Nanobody variants against Exoi3 from Hyphomicrobiales

The surface of Exoi3 covered by this nanobody was made of helices and neighbouring loops, with nonpolar side chains lying among charged and polar ones. Every structure and effect described here was computed, and none was measured in a laboratory.

Target sequence: MRRNALPALFAALVIVHGSAEAADYSGRARVIDGDTISIRNQRIRIAAIDACERDQTGLKDGKVWRCGVAARSYLGKMVDGQHLRCNIIDRDQYRRLVGQCFIGDVDIGLAMVKAGLAEAMLRYLPTTNSISEVEYGQAENRARDNGFGMWSAEIESPHVYRRSKSSGNQ

Starting nanobody: EVQLVESGGGLVQPGRSLTLSCAASGFTLSNYVMGWYRQAPGKQRELVAAIINSVTVLADSVKGRFTISRDNAKNSIYLQMNSLRPEDTALYYCAATPYDDPRNKYWGQGTQVTVSS

Co-folded model of the target and the binder:
């Protein structure tokens, strides 16, 4: 079985267009929800994390806990009025960038995981980015062990919640 | 002129505590990400703790042992270091990173912390 005889052409086309994009995307951020920000009207999904959806709730100590509001609020406390630098590692073909974002040297996605306000989502990481699966996994484990945020609550995982909501029938 | 002056370092036994102080002059803290970094011999400088608005972030290696705080009246930040270990031996630096130009970081001269029996 032979791979596409034009992987060099595909790689050249993708690499050239990828090389034409800046690796960094910077500016003052506006928080959209617990894992999404906007910089200069460009939406950026914070890489490697998955936070509760905006309207998502769960139970904490027997009471309704608005985990989506909590995640957005914590992110807002960090990033409101701040200059962020995001290393872009992926993009939607027309709407949304995916990046690892920093305030100074602080990785804001990792900070969300440490606080128990996002799950680590370590599916595909480019080998050249600075995202450490070990560091993110350890941060999530510590948040779980200490019961931070969602780890002391009864919630659906954000992924499962998102799928059930988009079904429409149920 | 912007200056950051660290103090409070020293030689201590394992399990003891130290408080590092960083006094800033020439600017107010509210326009900067304030943080503590450390560099052990033969290692790269690493972020230990940072304070961003009302949020503090700590490195995993200092979990539950270190606390960063800010006193705006004294224009100072502090690093409370409890349960010190030999691995915490390093030169500790205070740093101020401007929110609007994060590449133009200001550094103190550092204060040595040595944890040894």
């Amino acid at each position: 079985m032979r791979r596409n005889a034009l992987p060099a052409l595909f790689a050249a086309l993708v690499i050239v267009h990828g090389s034409a994009e800046a690796a960094d995307y910077s500016g003052r951020a506006r928080v959209i929800d617990g894992d999404t920000i906007s910089i200069r009207n460009q939406r950026i999904r914070i890489a490697a994390i998955d936070a509760c959806e905006r309207d998502q709730t769960g139970l904490k100590d027997g009471k309704v806990w608005r985990c989506g509001v909590a995640a957005r609020s914590y992110l807002g406390k960090m990033v409101d009025g701040q200059h962020l630098r995001c290393n872009i590692i992926d993009r939607d073909q027309y709407r949304r960038l995916v990046g690892q974002c920093f305030i100074g040297d602080v990785d804001i996605g990792l900070a969300m995981v440490k606080a128990g306000l996002a799950e680590a989502m370590l599916r595909y990481l480019p080998t050249t980015n600075s995202i450490s699966e070990v560091e993110y996994g350890q941060a999530e484990n510590r948040a779980r062990d200490n019961g931070f945020g969602m780890w002391s609550a009864e919630i659906e995982s954000p992924h499962v919640y998102r799928r059930s909501k988009s079904s429409g029938n149920q | 002129e912007v200056q950051l002056v660290e103090s409070g370092g020293g030689l201590v036994q394992p399990g003891r505590s130290l408080t590092l102080s960083c006094a800033a002059s020439g600017f107010t803290l509210s326009n900067y990400v304030m943080g503590w970094y450390r560099q052990a011999p033969g290692k790269q400088r690493e972020l230990v703790a940072a304070i961003i608005n009302s949020v503090t972030v700590l490195a995993d290696s200092v979990k539950g042992r270190f606390t960063i705080s800010r006193d705006n009246a004294k224009n100072s930040i502090y690093l409370q270091m409890n349960s010190l270990r030999p691995e915490d031996t390093a030169l500790y630096y205070c740093a101020a990173t401007p929110y609007d130009d994060p590449r133009n970081k200001y550094w103190g001269q550092g204060t040595q912390v040595t944890v040894s029996s």

Numbering is sequential along each chain and follows no antibody scheme. The covered surface included the target's helical Tyr74, Lys77, Met78, Ala111 and Lys114, and its loop residues Gln82, Ile103, Asp105 and Val106. Each mutant was compared with the template, meaning the best design so far.

1. The change p.Val55Ile, in the binder's CDR2 loop, was predicted to stabilize the complex. Like valine, isoleucine lay against target Tyr74, Lys77 and Met78. Its extra carbon may have filled the space along this helix better while preserving the branch at the beta carbon. Although binder Asp60 lost its salt bridge to target Lys114, this mutant became the template.

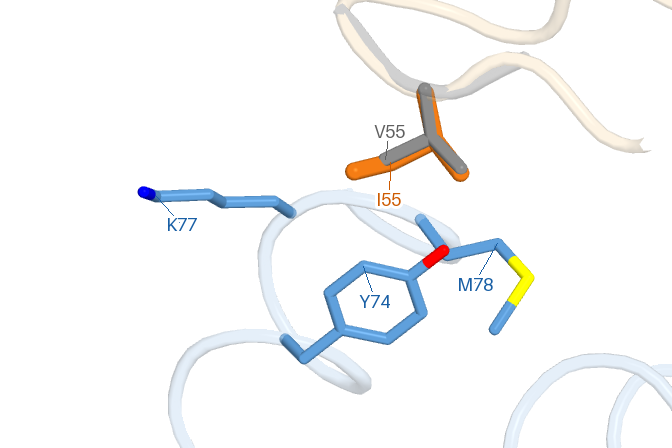
The p.Val55Ile site, with the old side chain in gray, the new one in orange, and target Tyr74, Lys77 and Met78 in blue. Here and below, any dashes link polar atoms that lie close in one sampled model; only those that persist from model to model count as bonds in the text.

2. With p.Val33Ala in CDR1, predicted affinity fell. Valine had only grazed target Ile103, and alanine made similarly faint contact with Ile103 and Gln82. These contacts did not explain the loss, though the larger valine may have helped support neighbouring binder loops. Valine was kept.

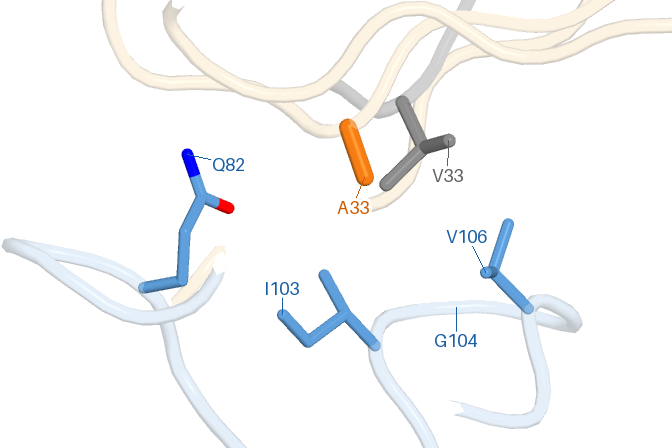
The change p.Val33Ala beside target Gln82, Ile103, Gly104 and Val106.

3. The CDR2 mutant p.Ala50Gly underperformed in silico and was dropped. The alanine methyl group had brushed target Val106, whereas glycine made no lasting contact, and binder Asp60 lost its salt bridge to target Arg142. Glycine allows more backbone motion, so it may have loosened the base of the loop.

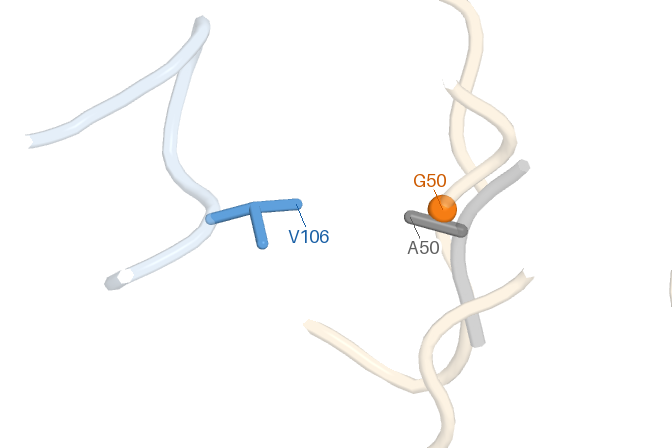
The change p.Ala50Gly near target Val106.

4. The predicted effect of p.Ala59Tyr, also in CDR2, was positive. Alanine had scarcely reached target Lys114, but tyrosine rested against it, as binder Val57 now did too. An aromatic ring offers a broad face to the hydrocarbon stem of lysine, which plausibly outweighed the lost packing between binder Asp60 and target Arg142. Tyr59 joined Ile55 in the template.

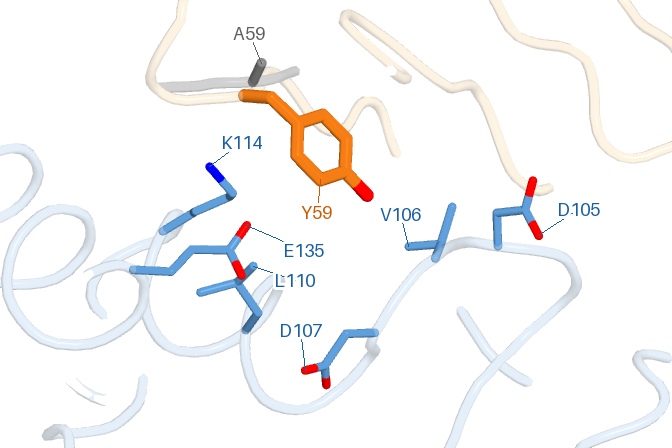
The change p.Ala59Tyr among target Asp105, Val106, Asp107, Leu110, Lys114 and Glu135.

5. Predicted affinity fell sharply with p.Ile55Leu in CDR2. Leucine met the same target residues, Tyr74, Lys77 and Met78, but binder Val57 lost its packing against target Lys114. Valine and isoleucine both branch at the beta carbon, while leucine branches farther out, so shape seemed to matter more than volume. Isoleucine stayed.

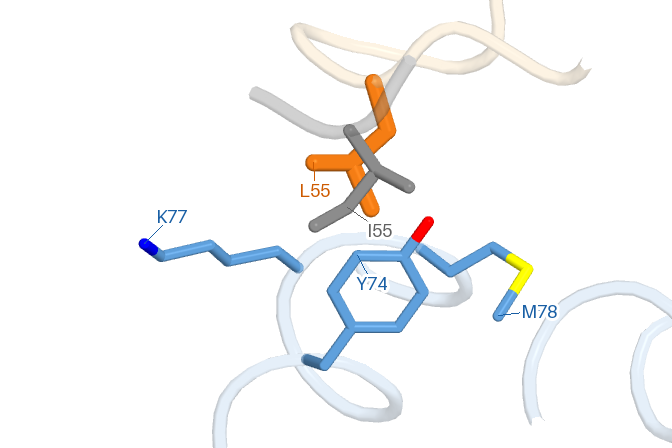
The change p.Ile55Leu against target Tyr74, Lys77 and Met78.

6. Together, p.Tyr59Arg in CDR2 and p.Lys105Arg in CDR3 were predicted to destabilize the complex greatly. Arg59 hardly touched target Lys114, and binder Val57 also lost its packing there, while binder Arg105 preserved the salt bridge to target Asp105. Trading a ring for a positive charge near a lysine was a plausible cause, but neither change was tested alone. Both were discarded.

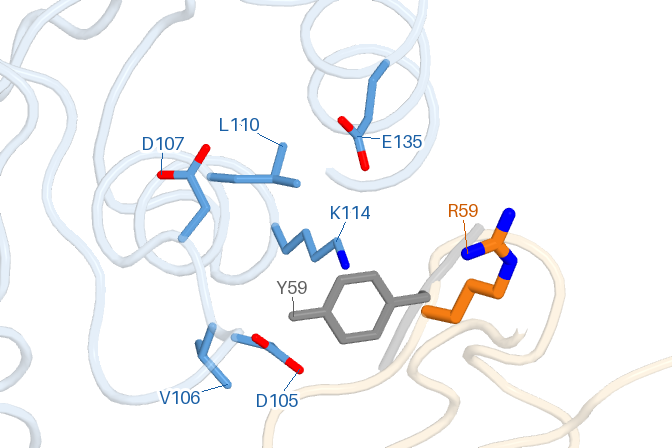
The change p.Tyr59Arg with target residues including Asp107, Leu110, Lys114 and Glu135.

7. The CDR3 change p.Lys105Glu had a strongly negative predicted effect. The binder's lysine had formed a salt bridge with target Asp105, and with glutamate in its place the nanobody could not be positioned reliably. The reversal would put two carboxylates near each other, probably turning attraction into repulsion. The template kept its lysine.

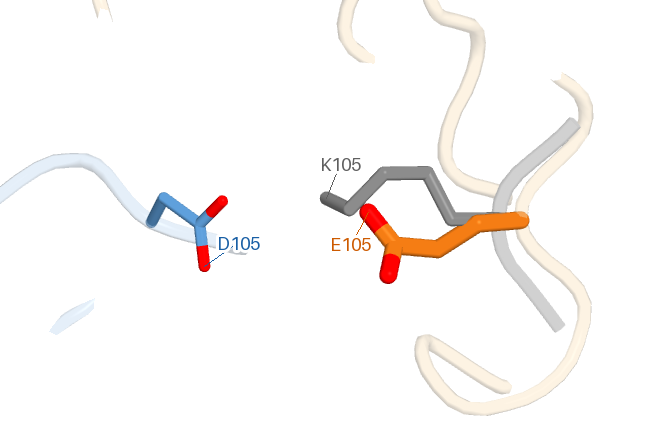
The p.Lys105Glu mutant laid onto the template's pose, beside target Asp105.

8. The mutant p.Val33Lys, in CDR1, underperformed badly in silico and was set aside. Valine had made glancing contact with target Gln82 and Ile103, whereas the mutant yielded no trustworthy binding arrangement. A long, charged side chain may have been hard to accommodate here. Taken with the alanine result, this suggested a preference for a medium-sized nonpolar residue.

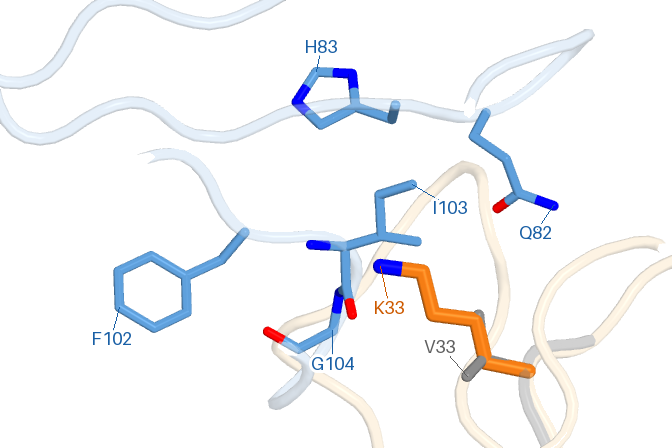
The p.Val33Lys mutant overlaid on the template's pose, with target Gln82, His83, Phe102, Ile103 and Gly104.

9. A large fall in predicted affinity followed p.Ser54Arg in CDR2. Serine had lightly touched target Lys77, and arginine found no stable partner. Binder Ile52 also lost its packing with target Gln82, and binder Asn53 its hydrogen bond to the backbone of target Asp80. Bulk and positive charge beside a lysine may have displaced this turn, and serine was retained.

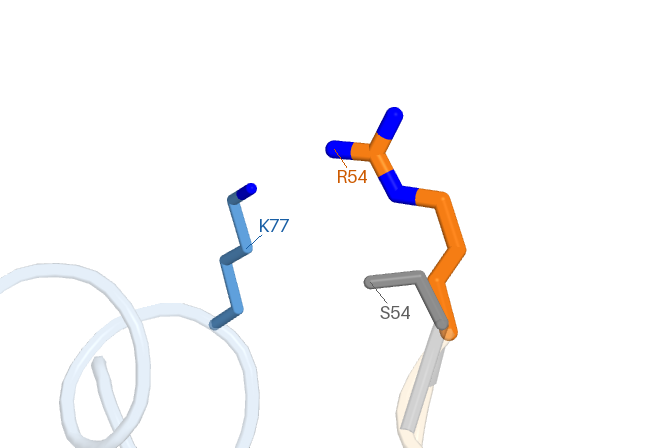
The change p.Ser54Arg next to target Lys77.

10. Combining p.Asn53Gly in CDR2 with p.Tyr99Val in CDR3 gave a strongly negative predicted effect. Asparagine had made hydrogen bonds to the target backbone at Lys77, Met78 and Asp80, as well as to Gln82, whereas glycine merely grazed Gln82. Val99 still lay against Gln82 but lacked tyrosine's hydrogen bond. The lost polar contacts probably mattered, although the pair did not separate their contributions. Neither change was kept.

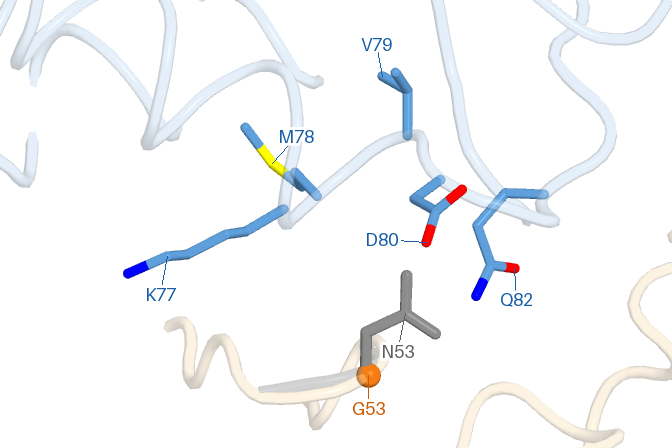
The change p.Asn53Gly facing target Lys77, Met78, Val79, Asp80 and Gln82.

11. On its own, p.Asn53Thr was predicted to destabilize the complex severely. Of asparagine's hydrogen bonds, threonine kept only that to the backbone of target Lys77. Binder Ile52 and Val57 also lost packing with target Gln82 and Ala111, respectively. A short hydroxyl side chain apparently could not match the reach and bonding pattern of the amide, so asparagine stayed.

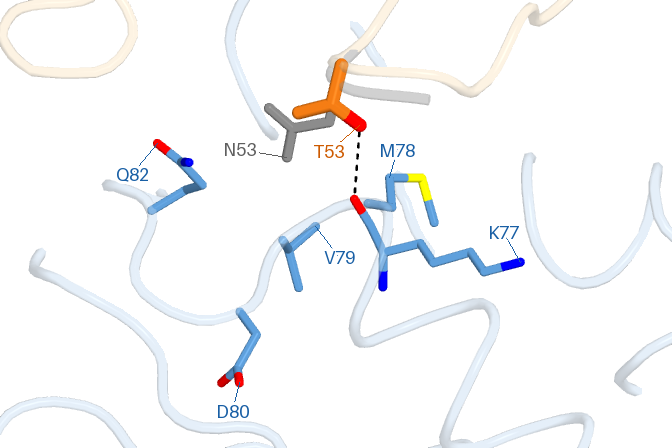
The change p.Asn53Thr with target Lys77 through Asp80, and Gln82.

12. Predicted affinity dropped steeply for p.Val57Ser in CDR2. Valine had nestled against target Val106, Ala111 and Lys114, but the serine mutant could not be placed with confidence. Being smaller and polar, serine was presumably a poor cover for this largely hydrocarbon patch. The template was unchanged.

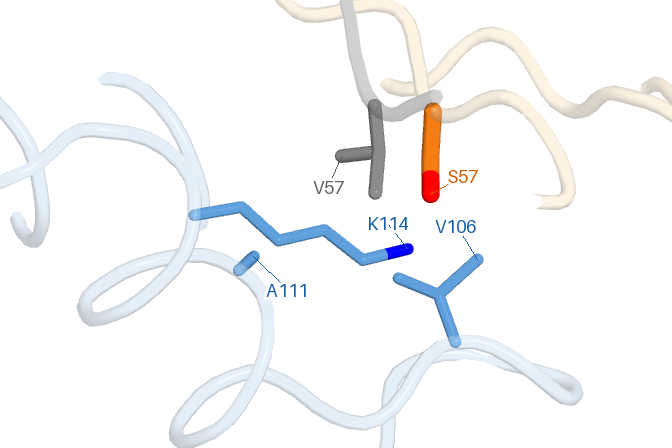
The change p.Val57Ser beside target Val106, Ala111 and Lys114.

13. Pairing p.Val57Ser with the CDR3 change p.Tyr99Arg also underperformed in silico by a wide margin. Ser57 only skimmed target Ala111 and Lys114, and binder Tyr59 lost its packing against that lysine. Arg99 lay against target Gln82 without the former hydrogen bond. Because the serine had been so costly alone, little could be inferred about the arginine. The pair was rejected.

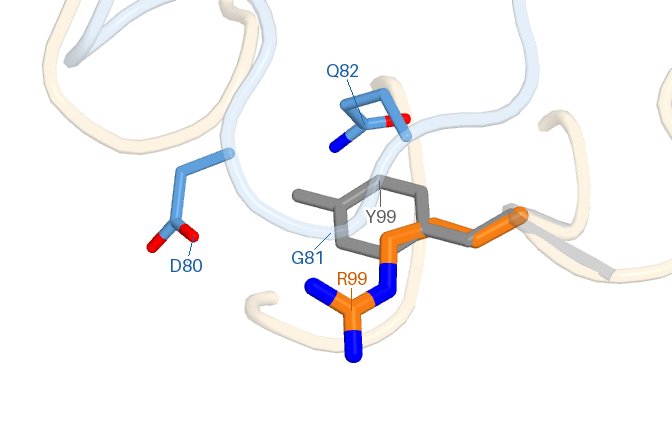
The change p.Tyr99Arg near target Asp80, Gly81 and Gln82, with the old binder laid onto the new pose.

14. For p.Asn104Val in CDR3, the predicted effect was strongly negative. Asparagine had made no persistent contact with the target, yet the mutant gave no dependable model of the complex. The contacts offered no explanation, though asparagine can adopt backbone angles that valine disfavours and may have helped shape the loop. It remained in the template.

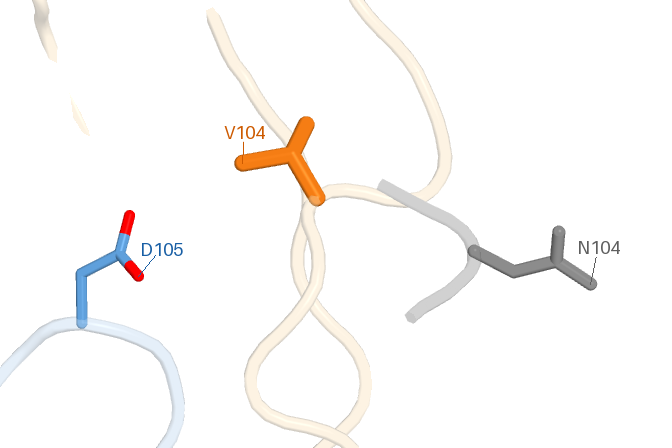
The p.Asn104Val mutant superimposed on the template's pose, near target Asp105.

15. With p.Leu58Glu in CDR2 and p.Tyr99Ile in CDR3, predicted affinity rose. Position 58 kept its hydrogen bond to target Lys114, made through the binder's backbone and so available to either residue. Ile99 lay against target Gln82 without tyrosine's hydrogen bond. Glutamate may have complemented the nearby positive charge, or isoleucine may have fitted more compactly, but neither could be credited alone. Both entered the template.

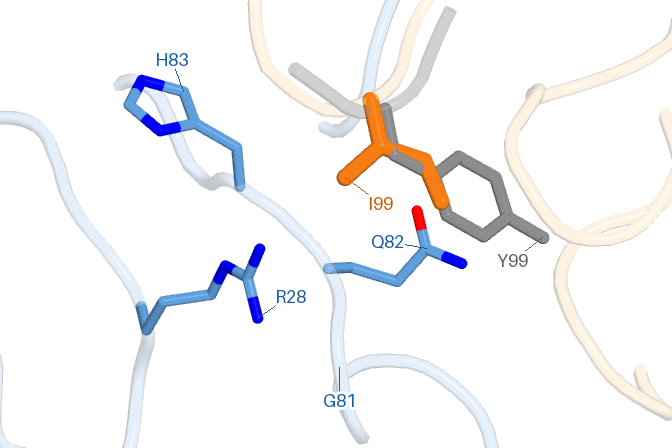
The change p.Tyr99Ile among target Arg28, Gly81, Gln82 and His83.

16. The CDR2 pair p.Ile52Leu and p.Ser54Asp was predicted to destabilize the complex greatly. Ile52 had sat among target Met78, Gln82, Ile103 and Val106, while Ser54 had just reached Lys77. No reliable arrangement emerged for the mutant. Altered branching in a snug site, a new charge in the turn, or both could have been responsible, and neither change was carried forward.

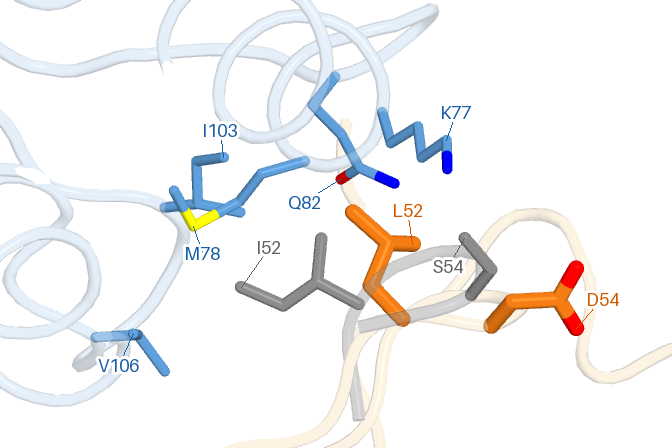
The changes p.Ile52Leu and p.Ser54Asp laid onto the template's pose, with target Lys77, Met78, Gln82, Ile103 and Val106.

17. The CDR2 mutant p.Asn53Val heavily underperformed the template in silico and was not kept. Valine's side chain cannot form hydrogen bonds, and asparagine's network with target Lys77, Met78, Asp80 and Gln82 gave way to a faint touch on Gln82. Binder Ile52 and Val57 also lost packing with target Gln82 and Val106, respectively. As with threonine, this suggested that the amide helped seat the whole loop.

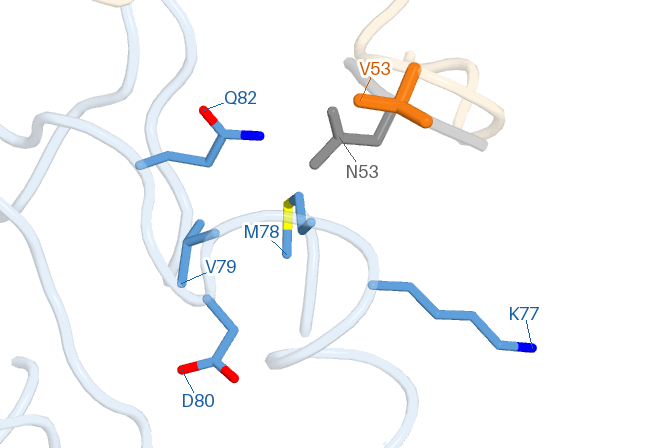
The change p.Asn53Val opposite target Lys77, Met78, Val79, Asp80 and Gln82.

The best design overall was mutant 15, which carried p.Val55Ile, p.Leu58Glu, p.Ala59Tyr and p.Tyr99Ile. It far outperformed the starting nanobody in silico, and its interface was predicted with confidence.

Final nanobody: EVQLVESGGGLVQPGRSLTLSCAASGFTLSNYVMGWYRQAPGKQRELVAAIINSITVEYDSVKGRFTISRDNAKNSIYLQMNSLRPEDTALYYCAATPIDDPRNKYWGQGTQVTVSS

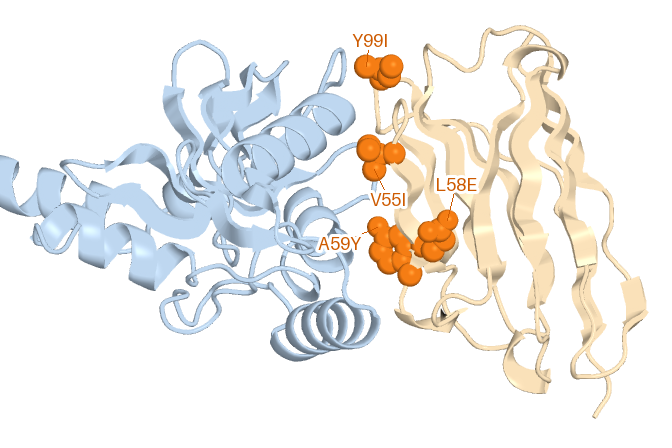
The whole final complex, with the target in pale blue, the binder in pale orange, and side chains that differ from the start as orange spheres.

Against this surface, the predictions favoured a binder whose CDR2 combined closely fitted nonpolar residues with a polar anchor. That anchor was Asn53, whose amide bonded to the target's backbone at the end of a helix and to its Gln82. Around it, binder Ile52 reached target Met78, Ile103 and Val106, and a beta-branched residue at position 55, preferably isoleucine, covered the helix near target Tyr74. Binder Val57 covered target Val106 and Ala111, and an aromatic Tyr59 lay against target Lys114.

The favoured design also matched the surrounding charges, pairing binder Lys105 with target Asp105, binder Asp60 with target Lys114, and binder Asp100 with target Arg28. The framework residues Tyr37 and Leu47 added contacts to target Asp105. Binder Glu58 and Ile99 were supported only as a pair.

The predictions argued against replacing the binder's Asn53, using leucine at 55 or serine at 57, reversing the charge at 105, and placing long, positive side chains at 33 or 54. They also favoured keeping Val33, Ala50 and Asn104, even though these binder residues made little or no contact with the target.